Reading side-chain swaps in an antibody against an AlpA family regulator

The target is an AlpA family transcriptional regulator from Sutterellaceae, possibly a single domain of it: MRKRDRTIPPLGLLMVDVKEAAAMLSIGESTVWKKVKEDPSFPRPVRLSPKCTRFKVDDIRKWVKSVGTGVSA

The starting binder is an antibody Fv, its heavy chain (HC) and light chain (LC) each numbered sequentially: VH: EVQLVESGGGLVQPGGSLRLSCAASGYTFNLYSIHWVRQAPGKGLEWIGGIFTPFKDTIFSPKFKGRFTISADTSKNTAYLQMNSLRAEDTAVYYCARVNILIGFDYWGQGTLVTVSS VL: DIQMTQSPSSLSASVGDRVTITCRASSSVSYFFFHWYQQKPGKAPKLLIYSASLLYSGVPSRFSGSRSGTDFTLTISSLQPEDFATYYCQQSSSGPTFGQGTKVEIK

Computed backbone of the complex, before any changes:
Amino acid sequence: MRKRDRTIPPLGLLMVDVKEAAAMLSIGESTVWKKVKEDPSFPRPVRLSPKCTRFKVDDIRKWVKSVGTGVSA
Amino acid sequence: EVQLVESGGGLVQPGGSLRLSCAASGYTFNLYSIHWVRQAPGKGLEWIGGIFTPFKDTIFSPKFKGRFTISADTSKNTAYLQMNSLRAEDTAVYYCARVNILIGFDYWGQGTLVTVSS
Amino acid sequence: DIQMTQSPSSLSASVGDRVTITCRASSSVSYFFFHWYQQKPGKAPKLLIYSASLLYSGVPSRFSGSRSGTDFTLTISSLQPEDFATYYCQQSSSGPTFGQGTKVEIK
């Protein structure tokens, strides 16, 4: 797919913070962290720096598909 | 064909309760969230809350938390909005909408009218 | 909670006019989480533009969207009779919030 001249990252490179991830999933931020801790299949956070943690949008998309169809990733 | 159909609206007295239904068809229900949005006559769109249907986790606008609850029955492909302690200012058309995590509120129902009046 | 402020609240225009609607977010919203909706009287809203600038399926190319900082703009390059409607912006990077709407009326 052809990208515009403006810098729009490919979906597979797009990252979001925990607040944005929670909003995407329609769940609370604390639920995101609970899932990270308790569910090995939930998207793993990417630590960009000691104070900067992100989630890959593509991982979120894949996880939603896995949960929604009942097929483990 | 993706369809969302709201039902359960009607006339209710102040202080009363009402449960709205959002019946979904034409897609895999558990892949999406369902959100409720209302619109008072002549006014704008107001987000109420949403549910991620396979987990039954909910989020709410602070305005509605405590009076309204959202649930889903995945065996019936249906989401619900339970409204309690209704007031005149809750008079509105209530929409349900499907949320695509990559795009937004991509499909909406036709709305169901709730009138709160003595 | 991110407030979305649209301007103008209403406008009158003629068929063929270029129409611009602006939506300002009270804090930073990524383009990915910004959307525009069209609503005609008595009908549910319809998704028009997602991720600030991408046209949803079936939306005519006369519609376009852009972002500059916290300001988002919807443009209709040549207004058609079927474009008289109310337009709402929306952010979804947190609990979703809508702008108050912009009613586009025939002059």

All structures and binding changes here are computed predictions for each variant, not measurements.

The first mutant is HC P54->L, in CDR-H2, where the proline rests against V67 on a target helix. It is predicted to behave as a severely compromised binder, and the starting design remains the current lead. The model cannot place the mutant reliably. Leucine is also hydrophobic, so the problem may be its greater reach or the loss of proline's restraint on the loop.

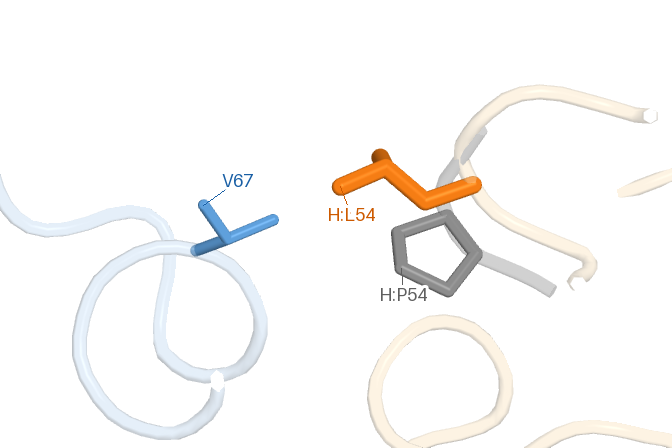
HC P54->L beside target V67, with the old side chain in gray, the new one in orange and target residues in blue. The close-ups each come from a single predicted structure, whose polar contacts are dashed; the discussion ignores those that don't recur across predictions.

Next comes LC F33->Y, in CDR-L1, where the phenylalanine lies against target V16, E20 and M24. What follows for predicted binding is a large impairment. No dependable pose emerges. Tyrosine adds only a hydroxyl, which may lack room or a polar partner in this partly hydrophobic patch.

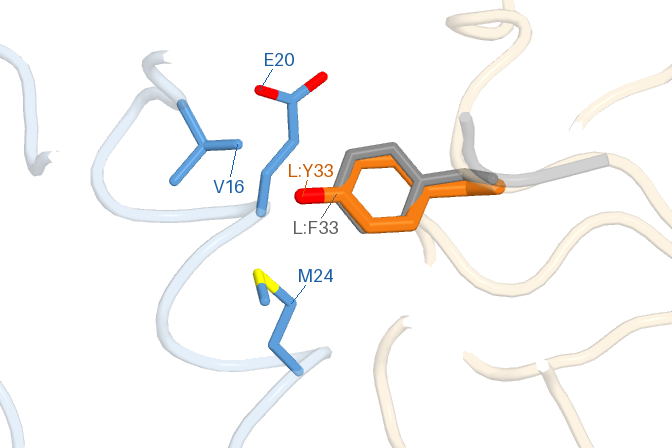
LC F33->Y overlaid on the earlier pose, with target V16, E20 and M24.

LC F33->L replaces the same ring with an aliphatic side chain. In the prediction it roughly matches the current lead, and it is not adopted. The leucine keeps only target E20, and the binder shifts. HC F52 trades target V64 for I27, and LC F32 leaves target M24. New hydrogen bonds join HC S33 to the target L25 backbone and LC S30 to target E20, plausibly offsetting the lost packing.

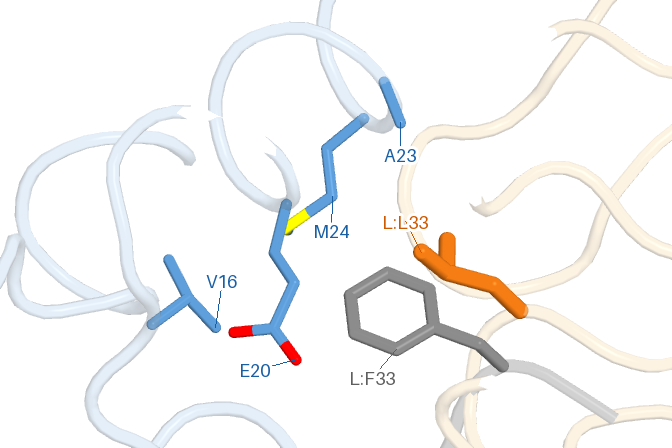
LC F33->L with target V16, E20, A23 and M24.

In HC T58->N + LC S30->D, both old residues are peripheral: the CDR-H2 threonine grazes target S26, and the CDR-L1 serine grazes target E20. With these swaps present, the binder's hold is expected to loosen greatly. The pose becomes uncertain. An aspartate near E20 could bring charge repulsion, but either swap might be responsible.

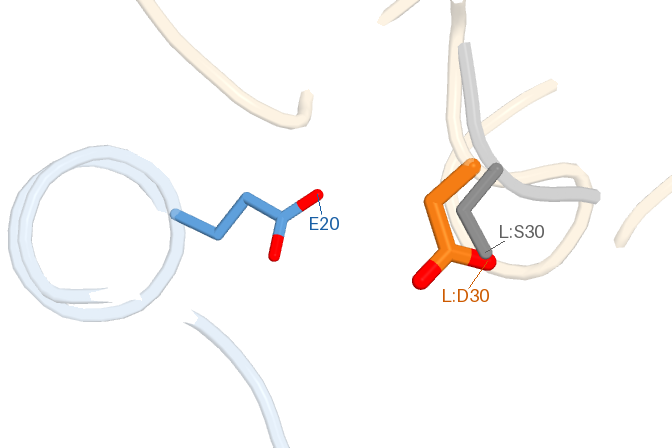
LC S30->D overlaid on the earlier pose, near target E20.

LC S92->T adds a methyl group to a CDR-L3 residue that only brushes target A23. This mutant probably binds more strongly, the model says, and it becomes the current lead. The threonine still only brushes A23, while HC I101 picks up target V64. Local contacts do not explain the gain, though a branched side chain might steady the loop.

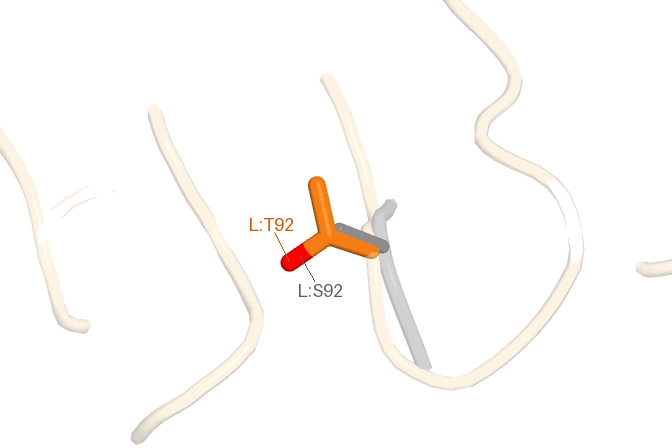
LC S92->T, with no target residue near enough to be drawn.

HC L31->D + HC F52->D puts acids at two hydrophobic positions. The CDR-H1 leucine lies along target K65 and G68, and the CDR-H2 phenylalanine meets target W63 and V64. The mutant behaves computationally as a much poorer binder. It has no trustworthy placement. Stripping water from a carboxylate to press it against nonpolar surface is costly, a likely explanation, although the two effects cannot be separated.

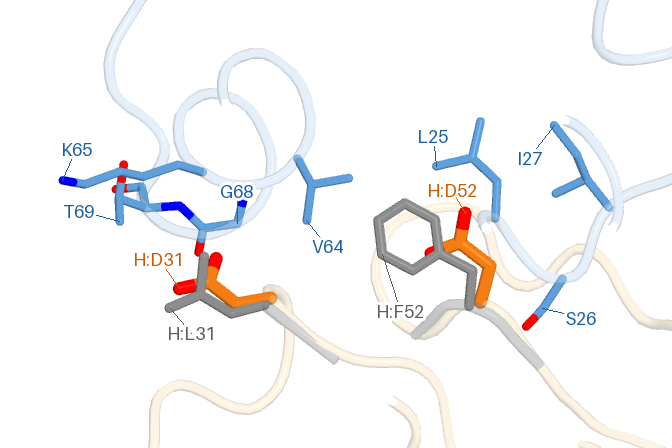
HC L31->D + HC F52->D overlaid on the earlier pose, with target L25, S26, I27, V64, K65, G68 and T69.

Now take HC F55->L + LC G95->R. The CDR-H2 phenylalanine touches target I27, K35 and W63, while the CDR-L3 glycine has no consistent partner. The predicted consequence is enhanced binding, and both swaps enter the current lead. The leucine retains W63, and the arginine makes no lasting target contact. Nearby, HC D57 now sits against target T31 and hydrogen-bonds to it and to the target G28 backbone. A smaller residue at 55 may let the loop settle closer, but neither swap is tested alone.

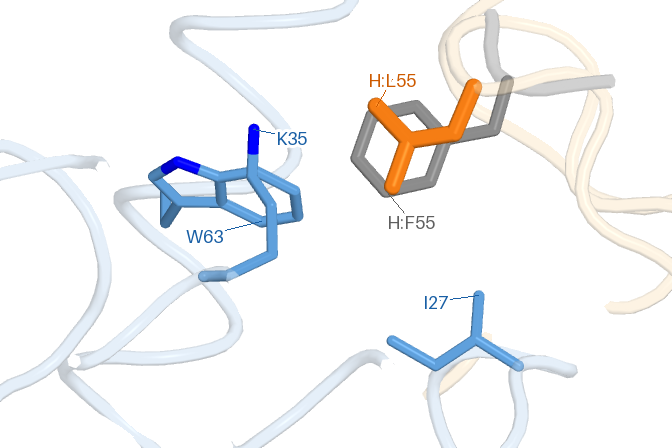
HC F55->L with target I27, K35 and W63.

HC V99->K lengthens and charges a CDR-H3 residue that has no regular contact with the target. It is predicted to outperform the current lead, and it takes over that role. The lysine hydrogen-bonds to the backbone of target A23 and M24, and HC F52 gains target L25. These residues lie near the end of a helix, where free carbonyl oxygens typically welcome a positive donor. Lysine presumably supplies the reach and chemistry that valine lacks.

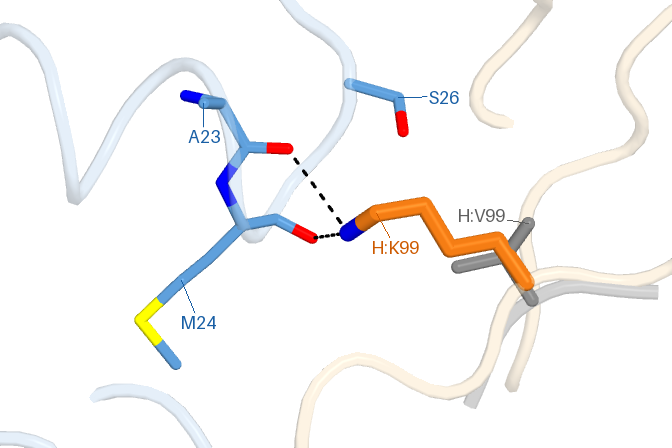
HC V99->K with target A23, M24 and S26.

The next mutant is HC F52->L + LC S30->L. The phenylalanine by now nestles among target L25, I27 and W63, while the serine skims target E20. Given these swaps, the modelled grip slackens sharply. HC L52 only grazes target L25, S26 and I27, and HC D57 no longer lies against target T31. LC L30 makes just glancing contact with target M15 and E20. An underfilled site at 52 is a reasonable suspect, though the LC swap may contribute.

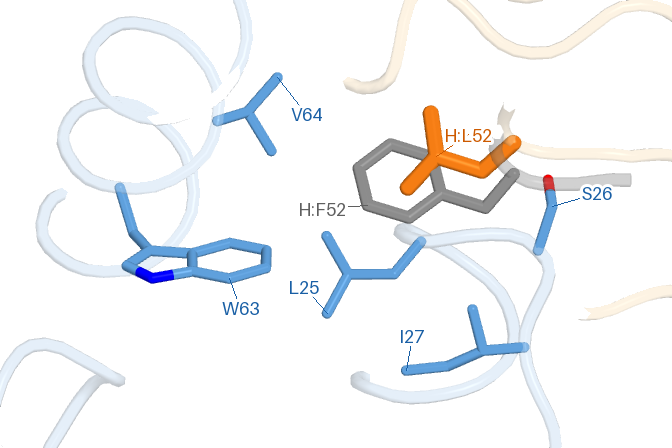
HC F52->L with target L25, S26, I27, W63 and V64.

HC I101->L moves the branch point of a CDR-H3 side chain that sits against target M24, I60, R61 and V64. The mutant is expected to bind about as strongly, so isoleucine stays. Leucine reaches all the same residues. This helical surface seems to accept either shape at the same size and hydrophobicity.

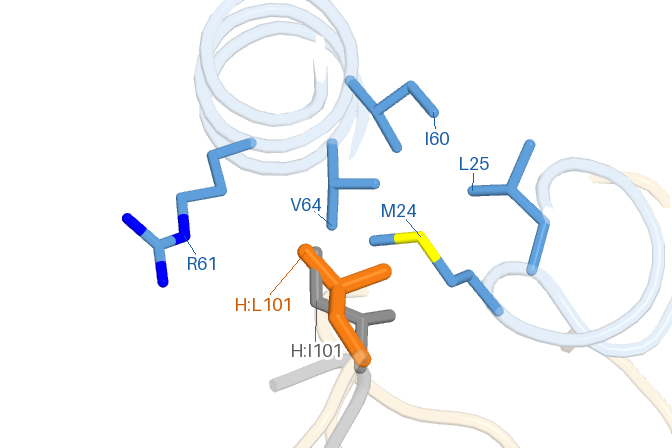
HC I101->L with target M24, L25, I60, R61 and V64.

HC P54->L returns, this time in the current lead, where the proline still meets target V67. It is predicted to act as a badly weakened binder. The leucine keeps V67, HC L55 gains target I27, and LC F32 gains target L11. These contacts do not account for the drop, which suggests that proline matters for loop shape and that added contacts need not mean a better fit.

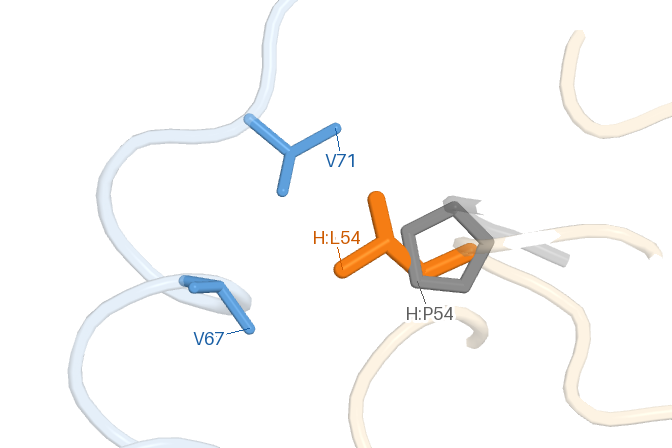
HC P54->L with target V67 and V71.

LC S93->Y + LC S94->G alters neighbors in CDR-L3. S93 lightly touches target K19, E20 and A23, and S94 rests on target K19. The computed result is impaired binding, and the pair is dropped. The tyrosine lies against K19 and E20, but the glycine loses its contact and LC F33 loses target V16. The new ring may displace nearby packing, or glycine may loosen the loop.

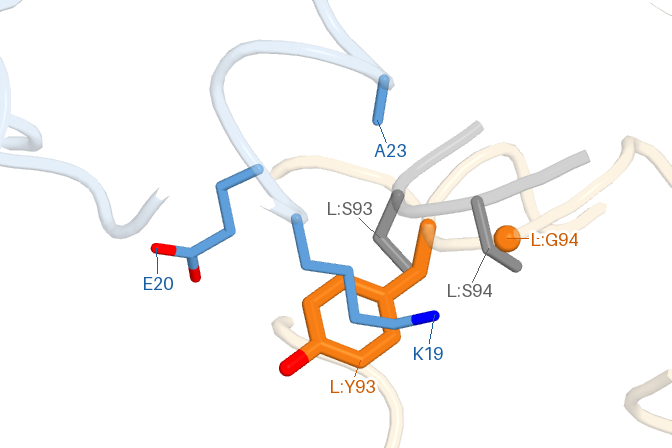
LC S93->Y + LC S94->G with target K19, E20 and A23.

HC L31->I + HC F52->L changes the residue along target K65 and G68 together with the ring among target L25, I27 and W63. In the model it falls far short of the current lead. The isoleucine touches V64 and K65, the leucine keeps only L25, and HC D57 loses its bond to the target G28 backbone. Both mutants carrying HC F52->L fare poorly, which points toward position 52 without isolating it.

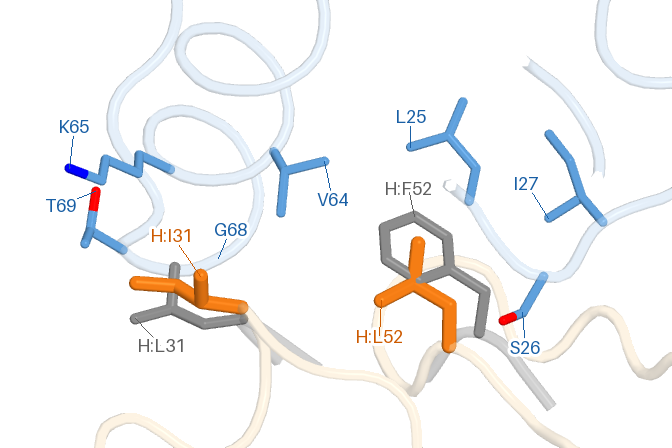
HC L31->I + HC F52->L with target L25, S26, I27, V64, K65, G68 and T69.

In HC P54->W + LC F32->S, the proline on target V67 grows, and a CDR-L1 ring on target L14 shrinks. With both in place, the predicted hold becomes far looser. The model finds no convincing arrangement. Tryptophan may disturb CDR-H2, as leucine seems to, while serine gives up hydrophobic cover for L14. Either could explain the result.

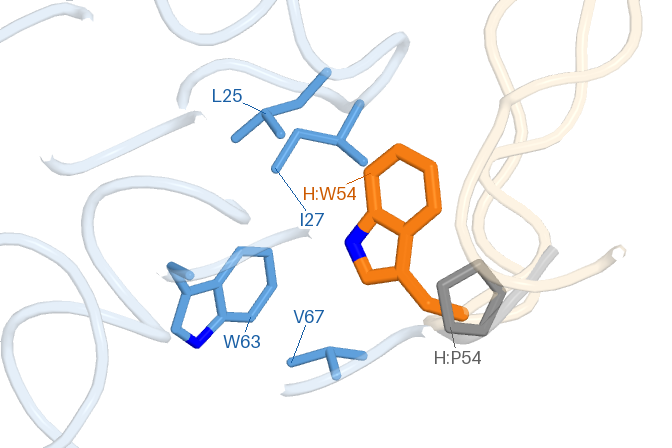
HC P54->W overlaid on the earlier pose, with target L25, I27, W63 and V67.

Consider HC D57->G + LC F33->I. The aspartate touches target I27 and T31 and hydrogen-bonds to T31 and the G28 backbone, while the phenylalanine covers target V16, E20 and M24. This mutant is likely, by prediction, to bind much less strongly. Neither new residue holds a contact, and the binder shifts. HC F52 loses target I27 and W63, and HC I101 loses target V64. New contacts, from HC L55 to target I27 and from LC S30 and F32 to target E20, apparently cannot make up for losing anchors on both chains.

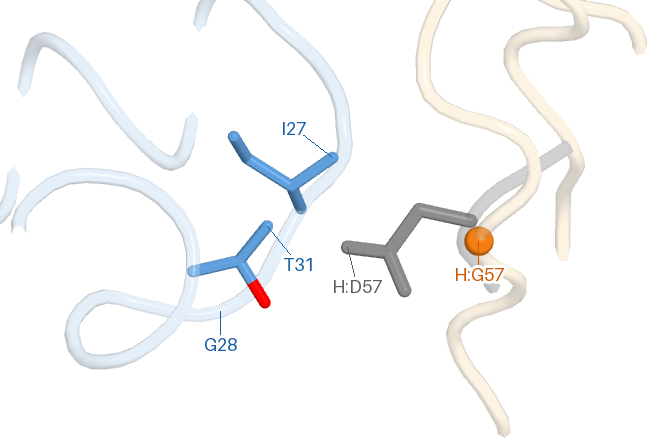
HC D57->G with target I27, G28 and T31.

HC F52->I changes only the ring that contacts target L25, I27 and W63. It behaves in the prediction as a heavily compromised binder. The isoleucine merely skirts target L25, S26 and I27. With no second swap involved, the loss belongs to position 52. Together with the leucine and aspartate mutants, it suggests that this site needs a broad ring and that hydrophobicity alone is insufficient.

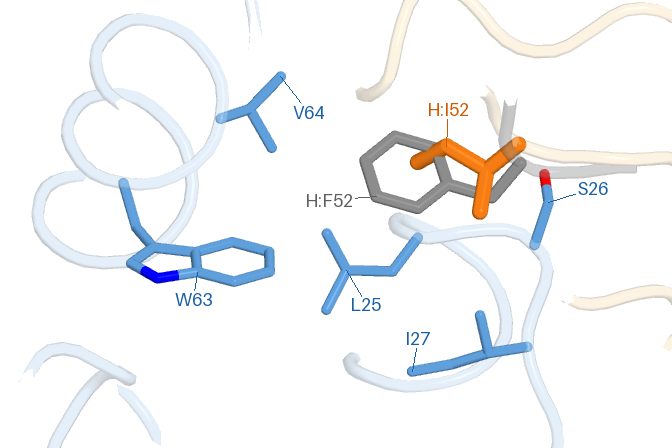
HC F52->I with target L25, S26, I27, W63 and V64.

HC L31->K puts a positive charge where leucine lies along target K65 and G68. The expected effect on binding is essentially nil, and leucine is kept. The lysine loses G68 but stays against K65 and hydrogen-bonds to its backbone. Its long hydrocarbon stem probably stands in for leucine, with the new bond balancing the lost contact.

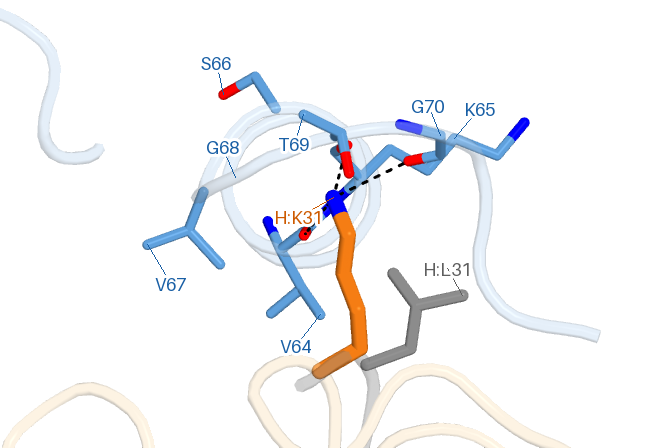
HC L31->K with target V64, K65, S66, V67, G68, T69 and G70.

HC L55->Y brings a ring back to a position where leucine now touches target K35 and W63. It is predicted to underperform the current lead by a wide margin. The tyrosine keeps both partners, but HC F52 loses target L25. Extra bulk may unseat that neighboring ring, consistent with the earlier gain when phenylalanine gave way to leucine, although that came in a double mutant.

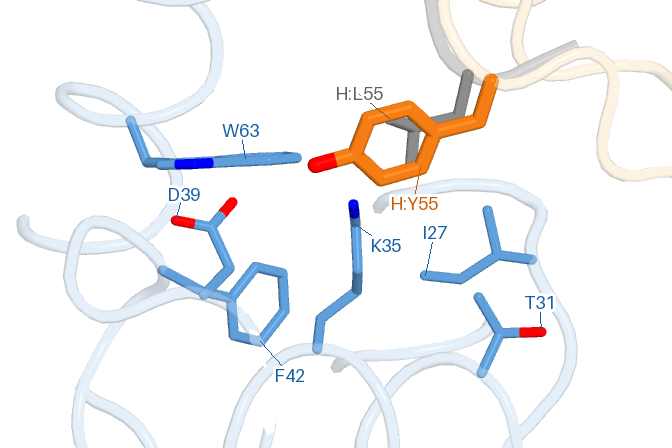
HC L55->Y with target I27, T31, K35, D39, F42 and W63.

The best design overall carries LC S92->T + HC F55->L + LC G95->R + HC V99->K. Its interface is modelled with confidence, and its predicted binding is far better than that of the start.

Its sequence is: VH: EVQLVESGGGLVQPGGSLRLSCAASGYTFNLYSIHWVRQAPGKGLEWIGGIFTPLKDTIFSPKFKGRFTISADTSKNTAYLQMNSLRAEDTAVYYCARKNILIGFDYWGQGTLVTVSS VL: DIQMTQSPSSLSASVGDRVTITCRASSSVSYFFFHWYQQKPGKAPKLLIYSASLLYSGVPSRFSGSRSGTDFTLTISSLQPEDFATYYCQQTSSRPTFGQGTKVEIK

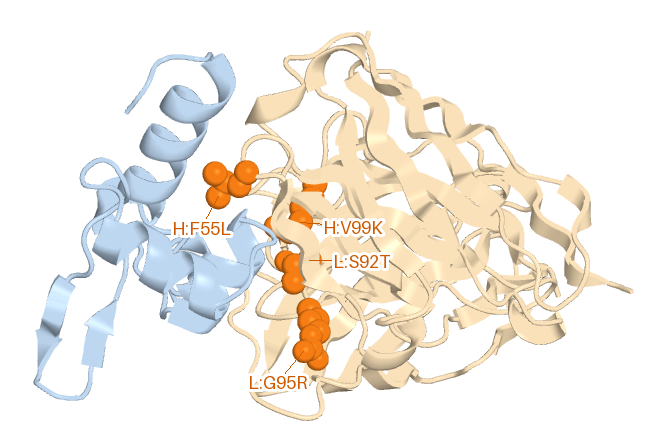
The final complex, with the target in pale blue, the binder in pale orange and side chains that differ from the start as orange spheres.

For this target, the predictions favor a hydrophobic center led by CDR-H2: phenylalanine at HC 52 against target L25, I27 and W63, proline at HC 54 beside target V67, and leucine at HC 55 near target K35 and W63. Isoleucine or leucine serves at HC 101 against target M24, I60, R61 and V64, and leucine or lysine serves at HC 31 along target K65. At LC 33, phenylalanine covers target V16, E20 and M24, with leucine tolerated in a shifted pose.

They also favor well-placed polar groups, most clearly lysine at HC 99 reaching the backbone of target A23 and M24. HC D57 bonds to target G28 and T31, and HC S33 and H35 bond to target S26, though none of these is tested alone. Threonine at LC 92 helps for unclear reasons, and the contribution of LC R95 is unresolved.

The modelled results argue against shrinking HC F52, replacing HC P54, or placing tyrosine at HC 55 or LC 33. More tentatively, because the evidence comes from paired swaps, they discourage removing HC D57 or LC F32, remodelling LC S93 and S94, and putting acids against the hydrophobic center or beside target E20.